# Nanobody swaps against a ParE-like toxin domain

The target is a bacterial ParE-like toxin domain-containing protein.

Target sequence: MRHFASPSYWECYERLPENIRNIANKNFKLLKTNPSLPSLHLKKVKRYYSVRIGMKYRALGIGIKEGILWFWIGTHSEYDKIISQIG

Starting nanobody, numbered sequentially along the chain: QVQLQESGGGLVQAGSSLRLACAATGSSIRNYTMGWYRQAPGKQRGMVAIIVLLDITLYADSVKGRFTISRDNAKNTVYLQMNSLKPEDTATYYCHAYDLGSDSDDDDENQYWGQGTQVTVSS

A model of the two together, with the target as the first chain:
């Protein structure tokens, strides 16, 4: 499974605290090598994917032909709002 | 089930622009990840551009800065604006829809393709 990040993901990423950016980098390396790790909390509802980034952050992805396109990263509270709107 | 019909292809000189359109019927494009793929003779079909949800986009490296994917919800249509065309862009261009709502194990069952439109760029 391949992983891609959109320009919108990187815009969100650049707004994160440095320590959260480091966790995101680590977790995405783990996704590429061992996506079943329980600590990632990789979830799929239909074609939407989420992973945990530390205690308070989440990333969102969507299914594409080539794999998963990650398009957003931010706080858990923002995540809850987004999920309620698309789901 | 969504049905896709491409238009706007043609023969143009290098440096020219073209705008492809993909008209969708049978379902709203909001329910799909929409994209453009291309295939030259003897080559595999490859991703050109993808658009999803809140106009989130991804482009192949070879077209970044030259091509723009967009959509018009009122017309249920996806566009590919192709600028600064090169002979290497010569291919059949296919519209693609990937079903966001399906829970199938087989990704091929979740995909819909148009018939294709030819783009030929002469030097």
């Amino acid at each position: 499974m391949r992983h891609f990040a959109s320009p919108s993901y990187w815009e969100c990423y650049e707004r994160l605290p440095e320590n959260i950016r480091n966790i995101a980098n680590k977790n995405f390396k783990l996704l590429k090598t061992n996506p079943s790790l329980p600590s990632l909390h990789l979830k799929k509802v239909k074609r939407y994917y989420s992973v945990r980034i530390g205690m308070k952050y989440r990333a969102l992805g969507i299914g594409i032909k080539e794999g998963i396109l990650w398009f957003w990263i931010g706080t858990h509270s923002e995540y809850d709002k987004i999920i309620s709107q698309i789901g | 089930q969504v049905q896709l019909q491409e238009s706007g292809g043609g023969l143009v000189q290098a440096g020219s622009s073209l705008r492809l359109a993909c008209a969708a019927t049978g379902s709203s494009i909001r329910n799909y990840t929409m994209g453009w793929y291309r295939q030259a003779p003897g080559k595999q079909r490859g991703m050109v551009a993808i658009i999803v949800l809140l106009d989130i986009t991804l482009y192949a490296d070879s077209v970044k800065g030259r091509f723009t994917i967009s959509r018009d919800n009122a017309k249920n249509t996806v566009y590919l604006q192709m600028n600064s065309l090169k002979p290497e862009d010569t291919a059949t261009y296919y519209c693609h829809a990937y079903d966001l709502g399906s829970d199938s194990d087989d990704d091929d069952e979740n995909q819909y393709w148009g018939q294709g439109t030819q783009v030929t760029v002469s030097s």

All structures and binding outcomes here are computed estimates, and none has been measured.

## The loops around the target's Ile62 to Lys65

Is the nanobody variant with p.Thr33Ser, p.Gly101Asn and p.Asn110Leu worse at binding the target than the starting design?

Prediction: No, it is better. In CDR1, Thr33 hydrogen-bonds to the backbone of the target's Gly63 and rests against its Ile64, whereas Ser33 only grazes them. CDR3 positions 101 and 110 make no lasting contact before or after. The contacts do not explain the gain, and no single swap can be credited. This variant becomes the parent, the best design so far, on which further swaps are made.

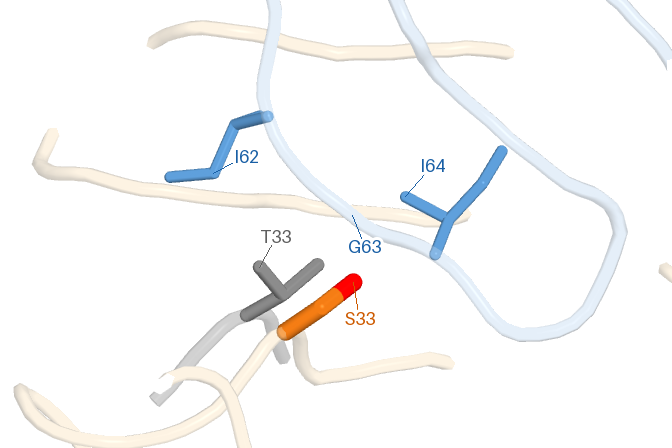
The p.Thr33Ser swap beside the target's Ile62, Gly63 and Ile64, with the old side chain gray, the new one orange and target residues blue. Only one of the repeated predictions is pictured each time, with dashes for its possible hydrogen bonds; the discussion ignores those that don't recur across predictions.

How does the p.His96Trp variant compare with the parent in affinity?

Prediction: It falls short. His96, at the base of CDR3, lies against the target's Lys65, while Trp96 meets its Ile64 and the pose shifts. The binder's Tyr98 loses both of those target residues, and its Gln111 loses Lys65. The larger ring probably disturbs the group of side chains around that lysine.

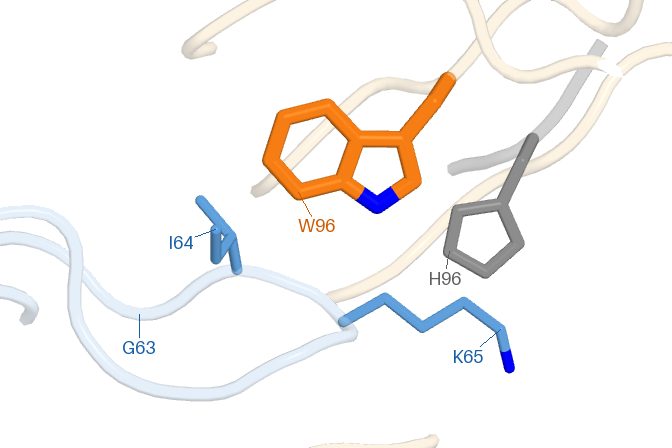
The p.His96Trp swap with the target's Gly63, Ile64 and Lys65.

Does p.Val52Leu make the nanobody bind better?

Prediction: No, it binds far worse. Val52 in CDR2 sits against the target's Ile62, and with leucine there no reliable pose emerges. Both side chains are hydrophobic, so leucine's extra length may be more than this spot can hold.

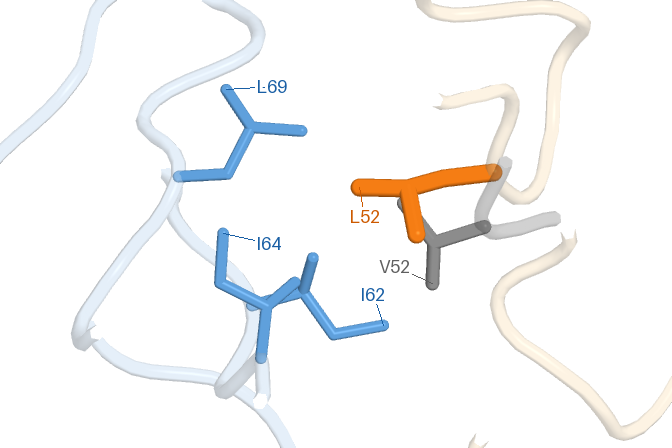
The p.Val52Leu swap with the target's Ile62, Ile64 and Leu69.

## CDR3 and the neighboring CDR2 strands

Is the p.Asn101Phe variant a weaker binder than the parent?

Prediction: Yes, it is weaker. Asn101 has no stable partner, while Phe101 reaches the target's Arg47 and Ile62. The pose shifts, and the binder's Leu54 meets the target's Ile86. The new contacts may come at the price of a poorer overall fit.

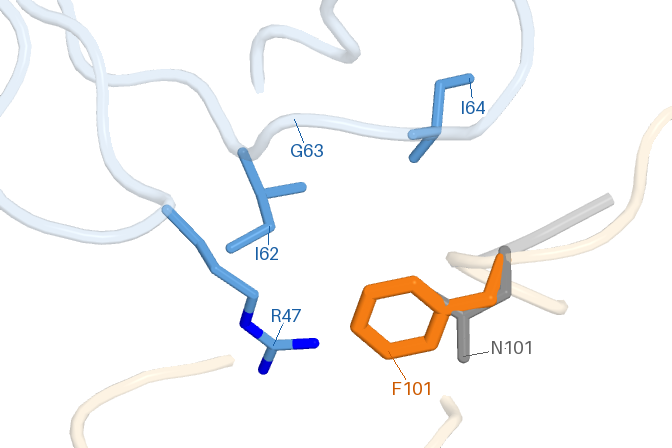
The p.Asn101Phe swap with the target's Arg47, Ile62, Gly63 and Ile64, the old binder laid onto the new pose.

Where does the p.Leu100Glu variant stand against the parent in affinity?

Prediction: It ranks below the parent. Leu100 in CDR3 covers the target's Ile62. Glu100 instead touches and hydrogen-bonds to the target's Tyr48, in a different pose. A charged group is plausibly a poor substitute for leucine on a hydrophobic surface, even when it finds a hydrogen bond.

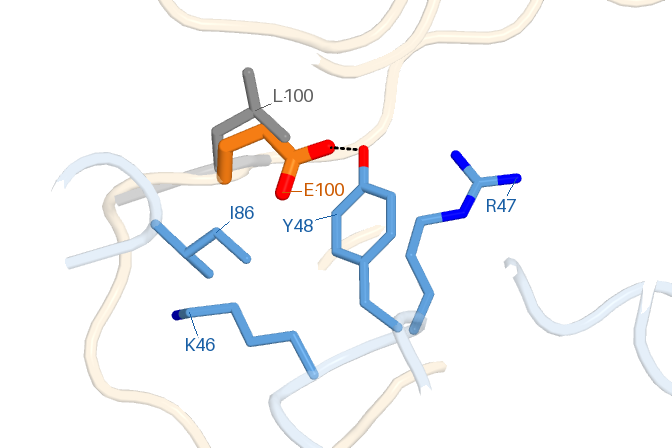
The p.Leu100Glu swap with the target's Lys46, Arg47, Tyr48 and Ile86, the old binder laid onto the new pose.

Does p.Thr57Gln improve binding?

Prediction: No, binding drops sharply. Thr57 in CDR2 only brushes the target's Ser6 and Pro7, yet the variant has no dependable pose. Such light contacts do not explain the loss. Threonine favors strands, so it may help position the binder's adjacent Ile56 and Leu58.

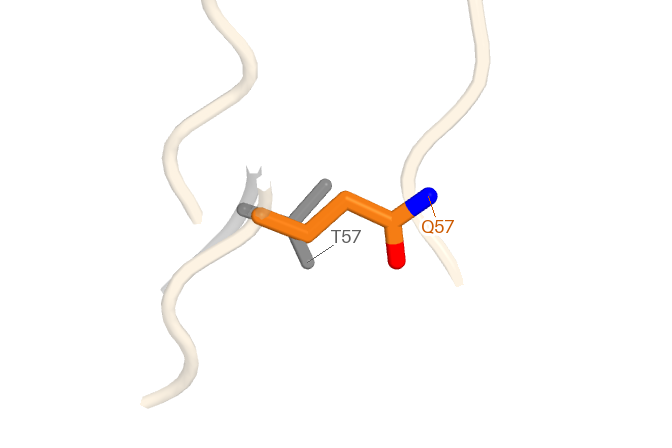
The p.Thr57Gln swap, with no target residue near enough to be drawn.

Is the p.Tyr98Asn variant worse at binding than the parent?

Prediction: Yes, it is worse. Tyr98 in CDR3 lies along the target's Gly63, Ile64 and Lys65, which Asn98 hardly reaches. The binder's Leu53 also loses the target's Phe71. Asparagine is probably too short to cover this stretch.

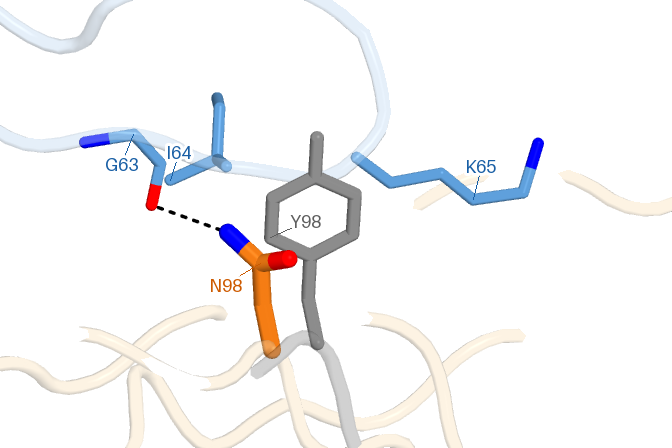
The p.Tyr98Asn swap with the target's Gly63, Ile64 and Lys65.

How does the variant with p.Ile50Phe, p.Ile56Leu and p.Asn101Asp compare with the parent in affinity?

Prediction: It falls far short. In the parent's CDR2, Ile50 touches the target's Ile64 and Ile56 touches its Phe71, while Asn101 in CDR3 has no steady partner. The variant gives no trustworthy pose. Crowding by the new ring is one possibility, but the effects of these swaps cannot be separated.

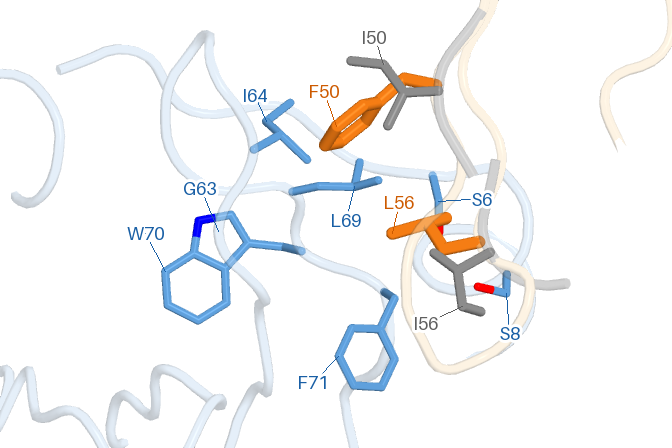
The p.Ile56Leu and p.Ile50Phe swaps near the target's Ile64, Leu69 and Phe71, the variant laid onto the earlier design's pose.

Do p.Tyr98Arg and p.Ser102Gly together strengthen binding?

Prediction: No, binding stays about the same. Arg98 keeps tyrosine's contact with the target's Gly63 and Ile64 but not its Lys65. Gly102 makes a backbone hydrogen bond to the target's Lys44, where Ser102 had no regular contact, and the binder's Asn31 bonds to the target's Arg47. Gains may offset the loss, and arginine's length may preserve coverage that asparagine cannot. The parent is kept.

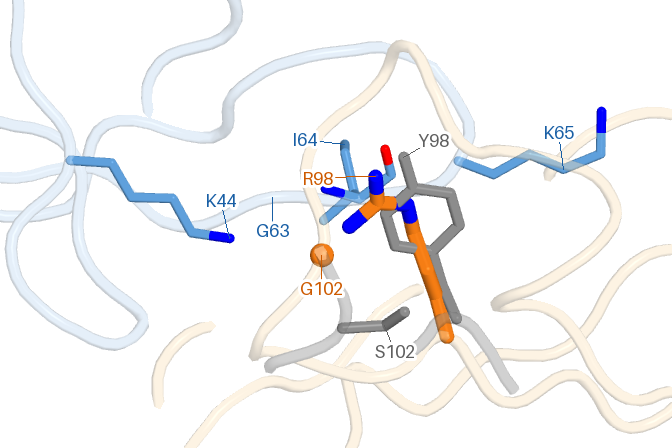
The p.Tyr98Arg and p.Ser102Gly swaps with the target's Lys44, Gly63, Ile64 and Lys65.

## CDR2 and the target's hydrophobic face

Is the p.Leu53Ile variant a poorer binder than the parent?

Prediction: No, it is a better one. Leu53 touches the target's Ile62 and Phe71, and Ile53 keeps these while adding its Tyr48 and Ile86. The binder's Val52 reaches the target's Leu69, Ser33 bonds to the backbone of the target's Gly63, and Leu100 forms a backbone-to-backbone hydrogen bond with the target's Arg47. Isoleucine is the same size as leucine but branches nearer the backbone, which seems to seat the loops better. This variant becomes the parent.

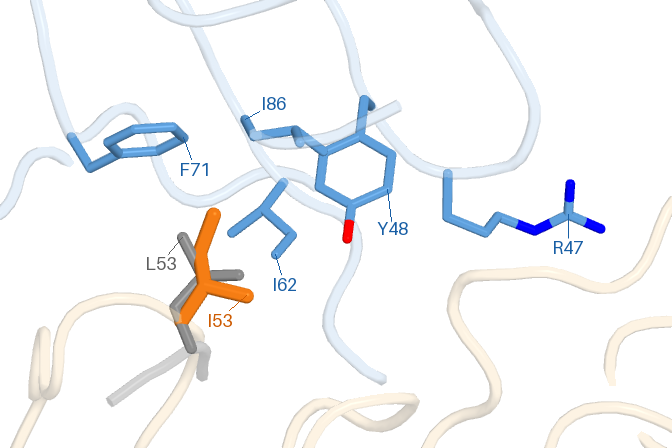
The p.Leu53Ile swap with the target's Arg47, Tyr48, Ile62, Phe71 and Ile86.

How does the affinity of the p.Leu58Tyr variant compare with the parent's?

Prediction: It outperforms the parent. Leu58 rests on the target's Phe4 and Leu69, and Tyr58 extends this to its Ala5. The broad ring appears to suit these strands well enough to outweigh losses elsewhere: the binder's Ser33 leaves the target's Ile64, and Leu100 stops packing against the target's Arg47. The swap is carried forward.

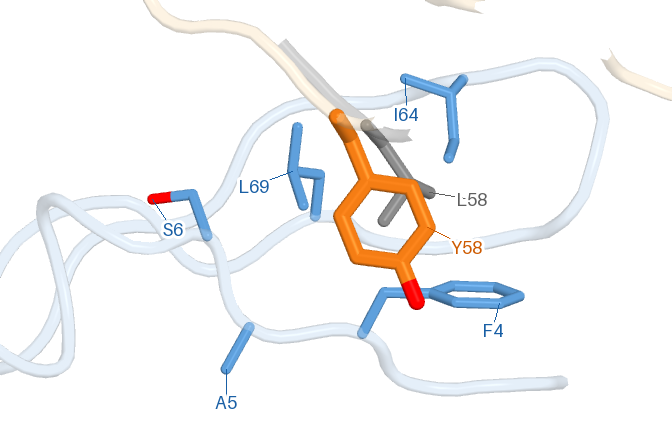
The p.Leu58Tyr swap with the target's Phe4, Ala5, Ser6, Ile64 and Leu69.

Does combining p.Ile53Tyr, p.Tyr58Trp and p.Leu100Met make the nanobody bind better?

Prediction: No, it binds much worse, with no credible pose. In the parent, Ile53 and Leu100 share the target's Tyr48 and Ile62, and Tyr58 covers its Phe4, Ala5 and Leu69. Larger or longer side chains may overfill these sites, though any one swap could be responsible.

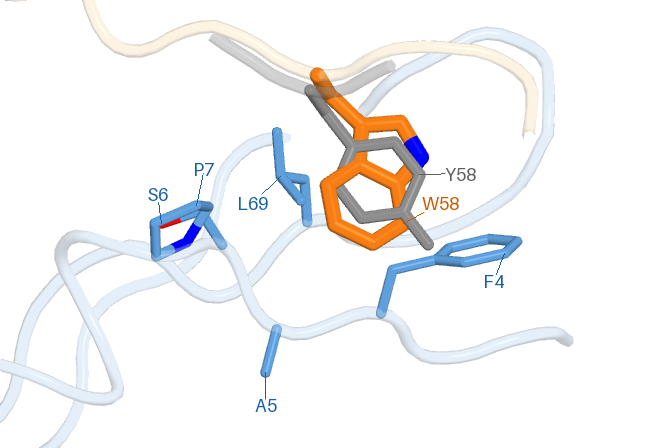
The p.Tyr58Trp swap with the target's Phe4, Ala5, Ser6, Pro7 and Leu69.

Is the variant with p.Ile53Leu and p.Asp99Ala worse at binding than the parent?

Prediction: Yes, far worse. Leu53 keeps the target's Tyr48, Ile62 and Phe71 but gives up its Ile86. CDR3 position 99 only skims the target's Arg47 either way, yet the binder's Leu100 loses its backbone bond to that arginine. This fits the earlier preference for Ile53, although losing Asp99 may also unsettle the loop.

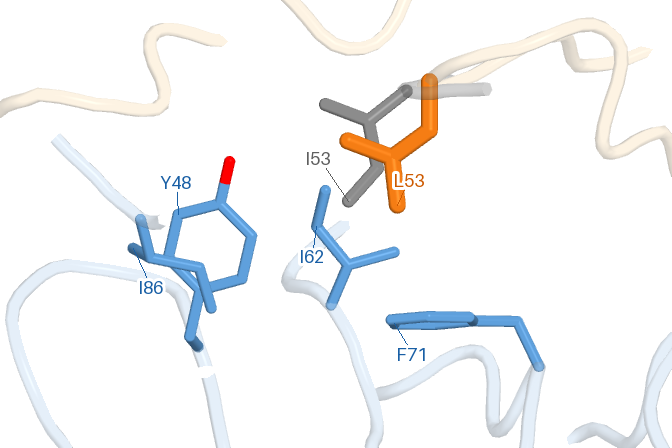
The p.Ile53Leu swap with the target's Tyr48, Ile62, Phe71 and Ile86.

## The loops and the target's basic edge

How does the variant with p.Asn101Gln and p.Ser102Pro fare against the parent in affinity?

Prediction: It falls well below, and no reliable pose is found. In the parent's CDR3, Asn101 lightly touches the target's Lys46 and Tyr48, and Ser102 its Lys46 and Arg47. Proline restricts the backbone and might distort the loop, but its effect cannot be told apart from glutamine's.

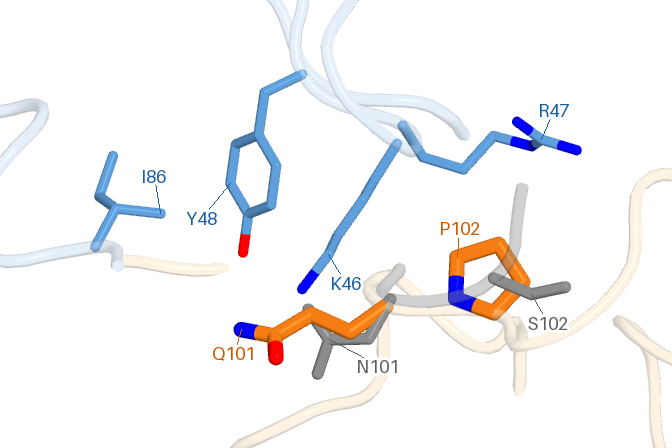
The p.Asn101Gln and p.Ser102Pro swaps with the target's Lys46, Arg47, Tyr48 and Ile86, the variant laid onto the earlier design's pose.

Does p.Asp107Glu raise affinity?

Prediction: No, it stays about level. Neither side chain at this CDR3 position holds a contact with the target, and the charge is unchanged, which probably explains the indifference. The parent keeps Asp107.

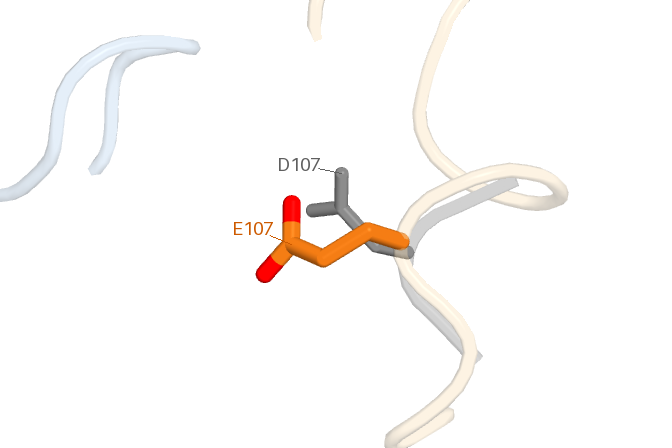
The p.Asp107Glu swap, with no target residue close enough to be drawn.

Is the variant with p.Arg30Gly and p.Val52Ala a weaker binder than the parent?

Prediction: No, it is stronger. CDR1 position 30 has no steady contact in either form. Val52 presses on the target's Ile62 and Leu69, while Ala52 merely grazes Ile62. Around it, the binder's Met47, Leu54 and Ile56 gain the target's Phe4, Phe71 and Ile62, respectively. The binder's Ile50 loses the target's Ile64, and Ile53 loses the target's Ile62 and Phe71.

A smaller residue 52 may let CDR2 resettle, consistent with the poor result for leucine there, but Gly30 could also contribute. Both swaps enter the parent.

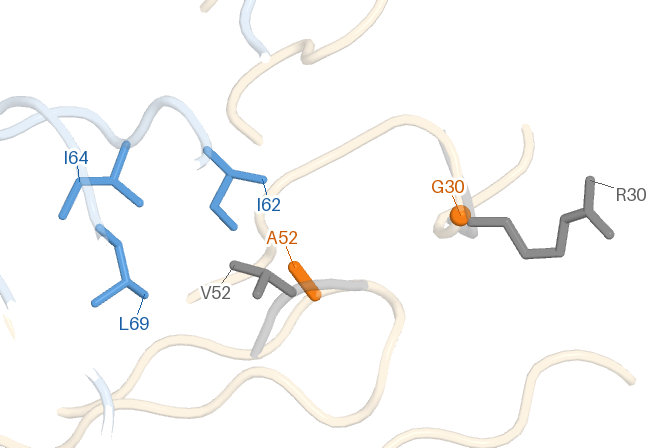
The p.Val52Ala and p.Arg30Gly swaps, shown with the target's Ile62, Ile64 and Leu69.

How does the variant with p.Tyr98His and p.Leu100Ile compare with the parent in affinity?

Prediction: It falls far short. Tyr98 hydrogen-bonds to the target's Arg47 and spans its Gly63 to Lys65, whereas His98 retains only Ile64. Ile100 touches the target's Arg47 and Ile62 but lacks leucine's backbone bond to Arg47 and its contacts with Tyr48 and Gly63. The binder's Met47 loses the target's Phe4 and Glu66, and Ile53 trades the target's Ile86 for Ile62. Shorter reach, altered branching or both may loosen CDR3.

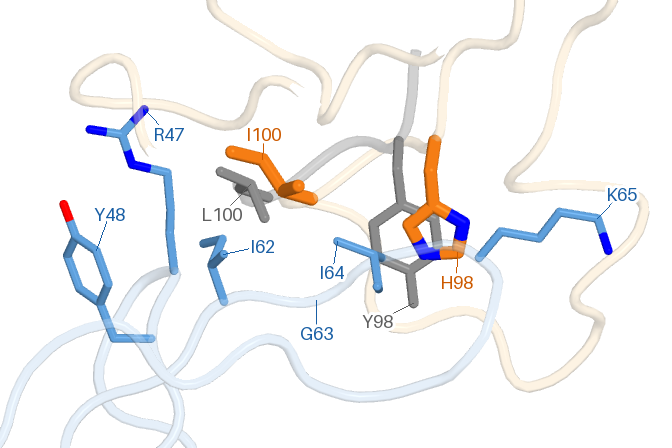
The p.Leu100Ile and p.Tyr98His swaps with the target's Arg47, Tyr48, Ile62, Gly63, Ile64 and Lys65.

## The whole interface

The best design carries p.Arg30Gly, p.Thr33Ser, p.Val52Ala, p.Leu53Ile, p.Leu58Tyr, p.Gly101Asn and p.Asn110Leu. It is predicted to bind far better than the starting nanobody, with a confidently modelled interface.

Final sequence: QVQLQESGGGLVQAGSSLRLACAATGSSIGNYSMGWYRQAPGKQRGMVAIIAILDITYYADSVKGRFTISRDNAKNTVYLQMNSLKPEDTATYYCHAYDLNSDSDDDDELQYWGQGTQVTVSS

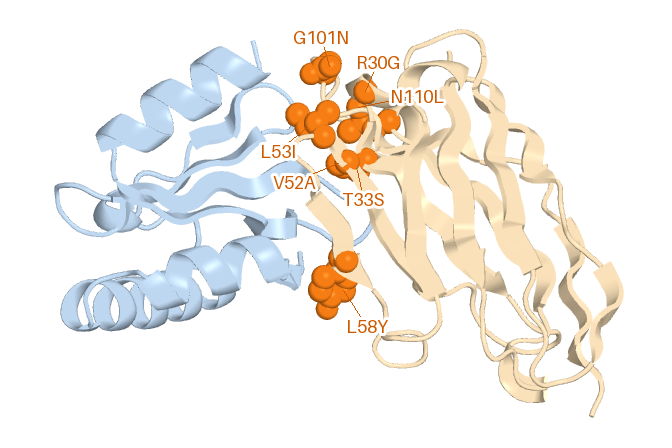
The whole final complex, target pale blue and binder pale orange, with side chains that differ from the start as orange spheres.

The predictions favor a closely fitted hydrophobic CDR2. Ile53 meets the target's Tyr48 and Ile86, Leu54 and Ile56 share its Phe71, and Tyr58 covers its Phe4, Ala5 and Leu69. Position 52 seems best kept small, and threonine is preferred to glutamine at 57.

In CDR3, they favor a long side chain such as Tyr98 across the target's Gly63 to Lys65, and Leu100 against its Tyr48 and Ile62. The binder's His96, Gln111 and Trp113 surround the target's Lys65, while Ser33 and the framework's Tyr37 hydrogen-bond to the target's Gly63 and Glu66, respectively. At the basic edge, the backbone of the binder's residues 100, 101 and 104 bonds to the target's Lys46 or Arg47, and Asp105 pairs with its Lys44, though that salt bridge is never tested on its own.

The predictions argue against added bulk at binder positions 52, 96 and 101, a short side chain at 98 and a negative charge at 100. They reward side chains whose shape fits the surface and leaves the neighboring contacts well seated.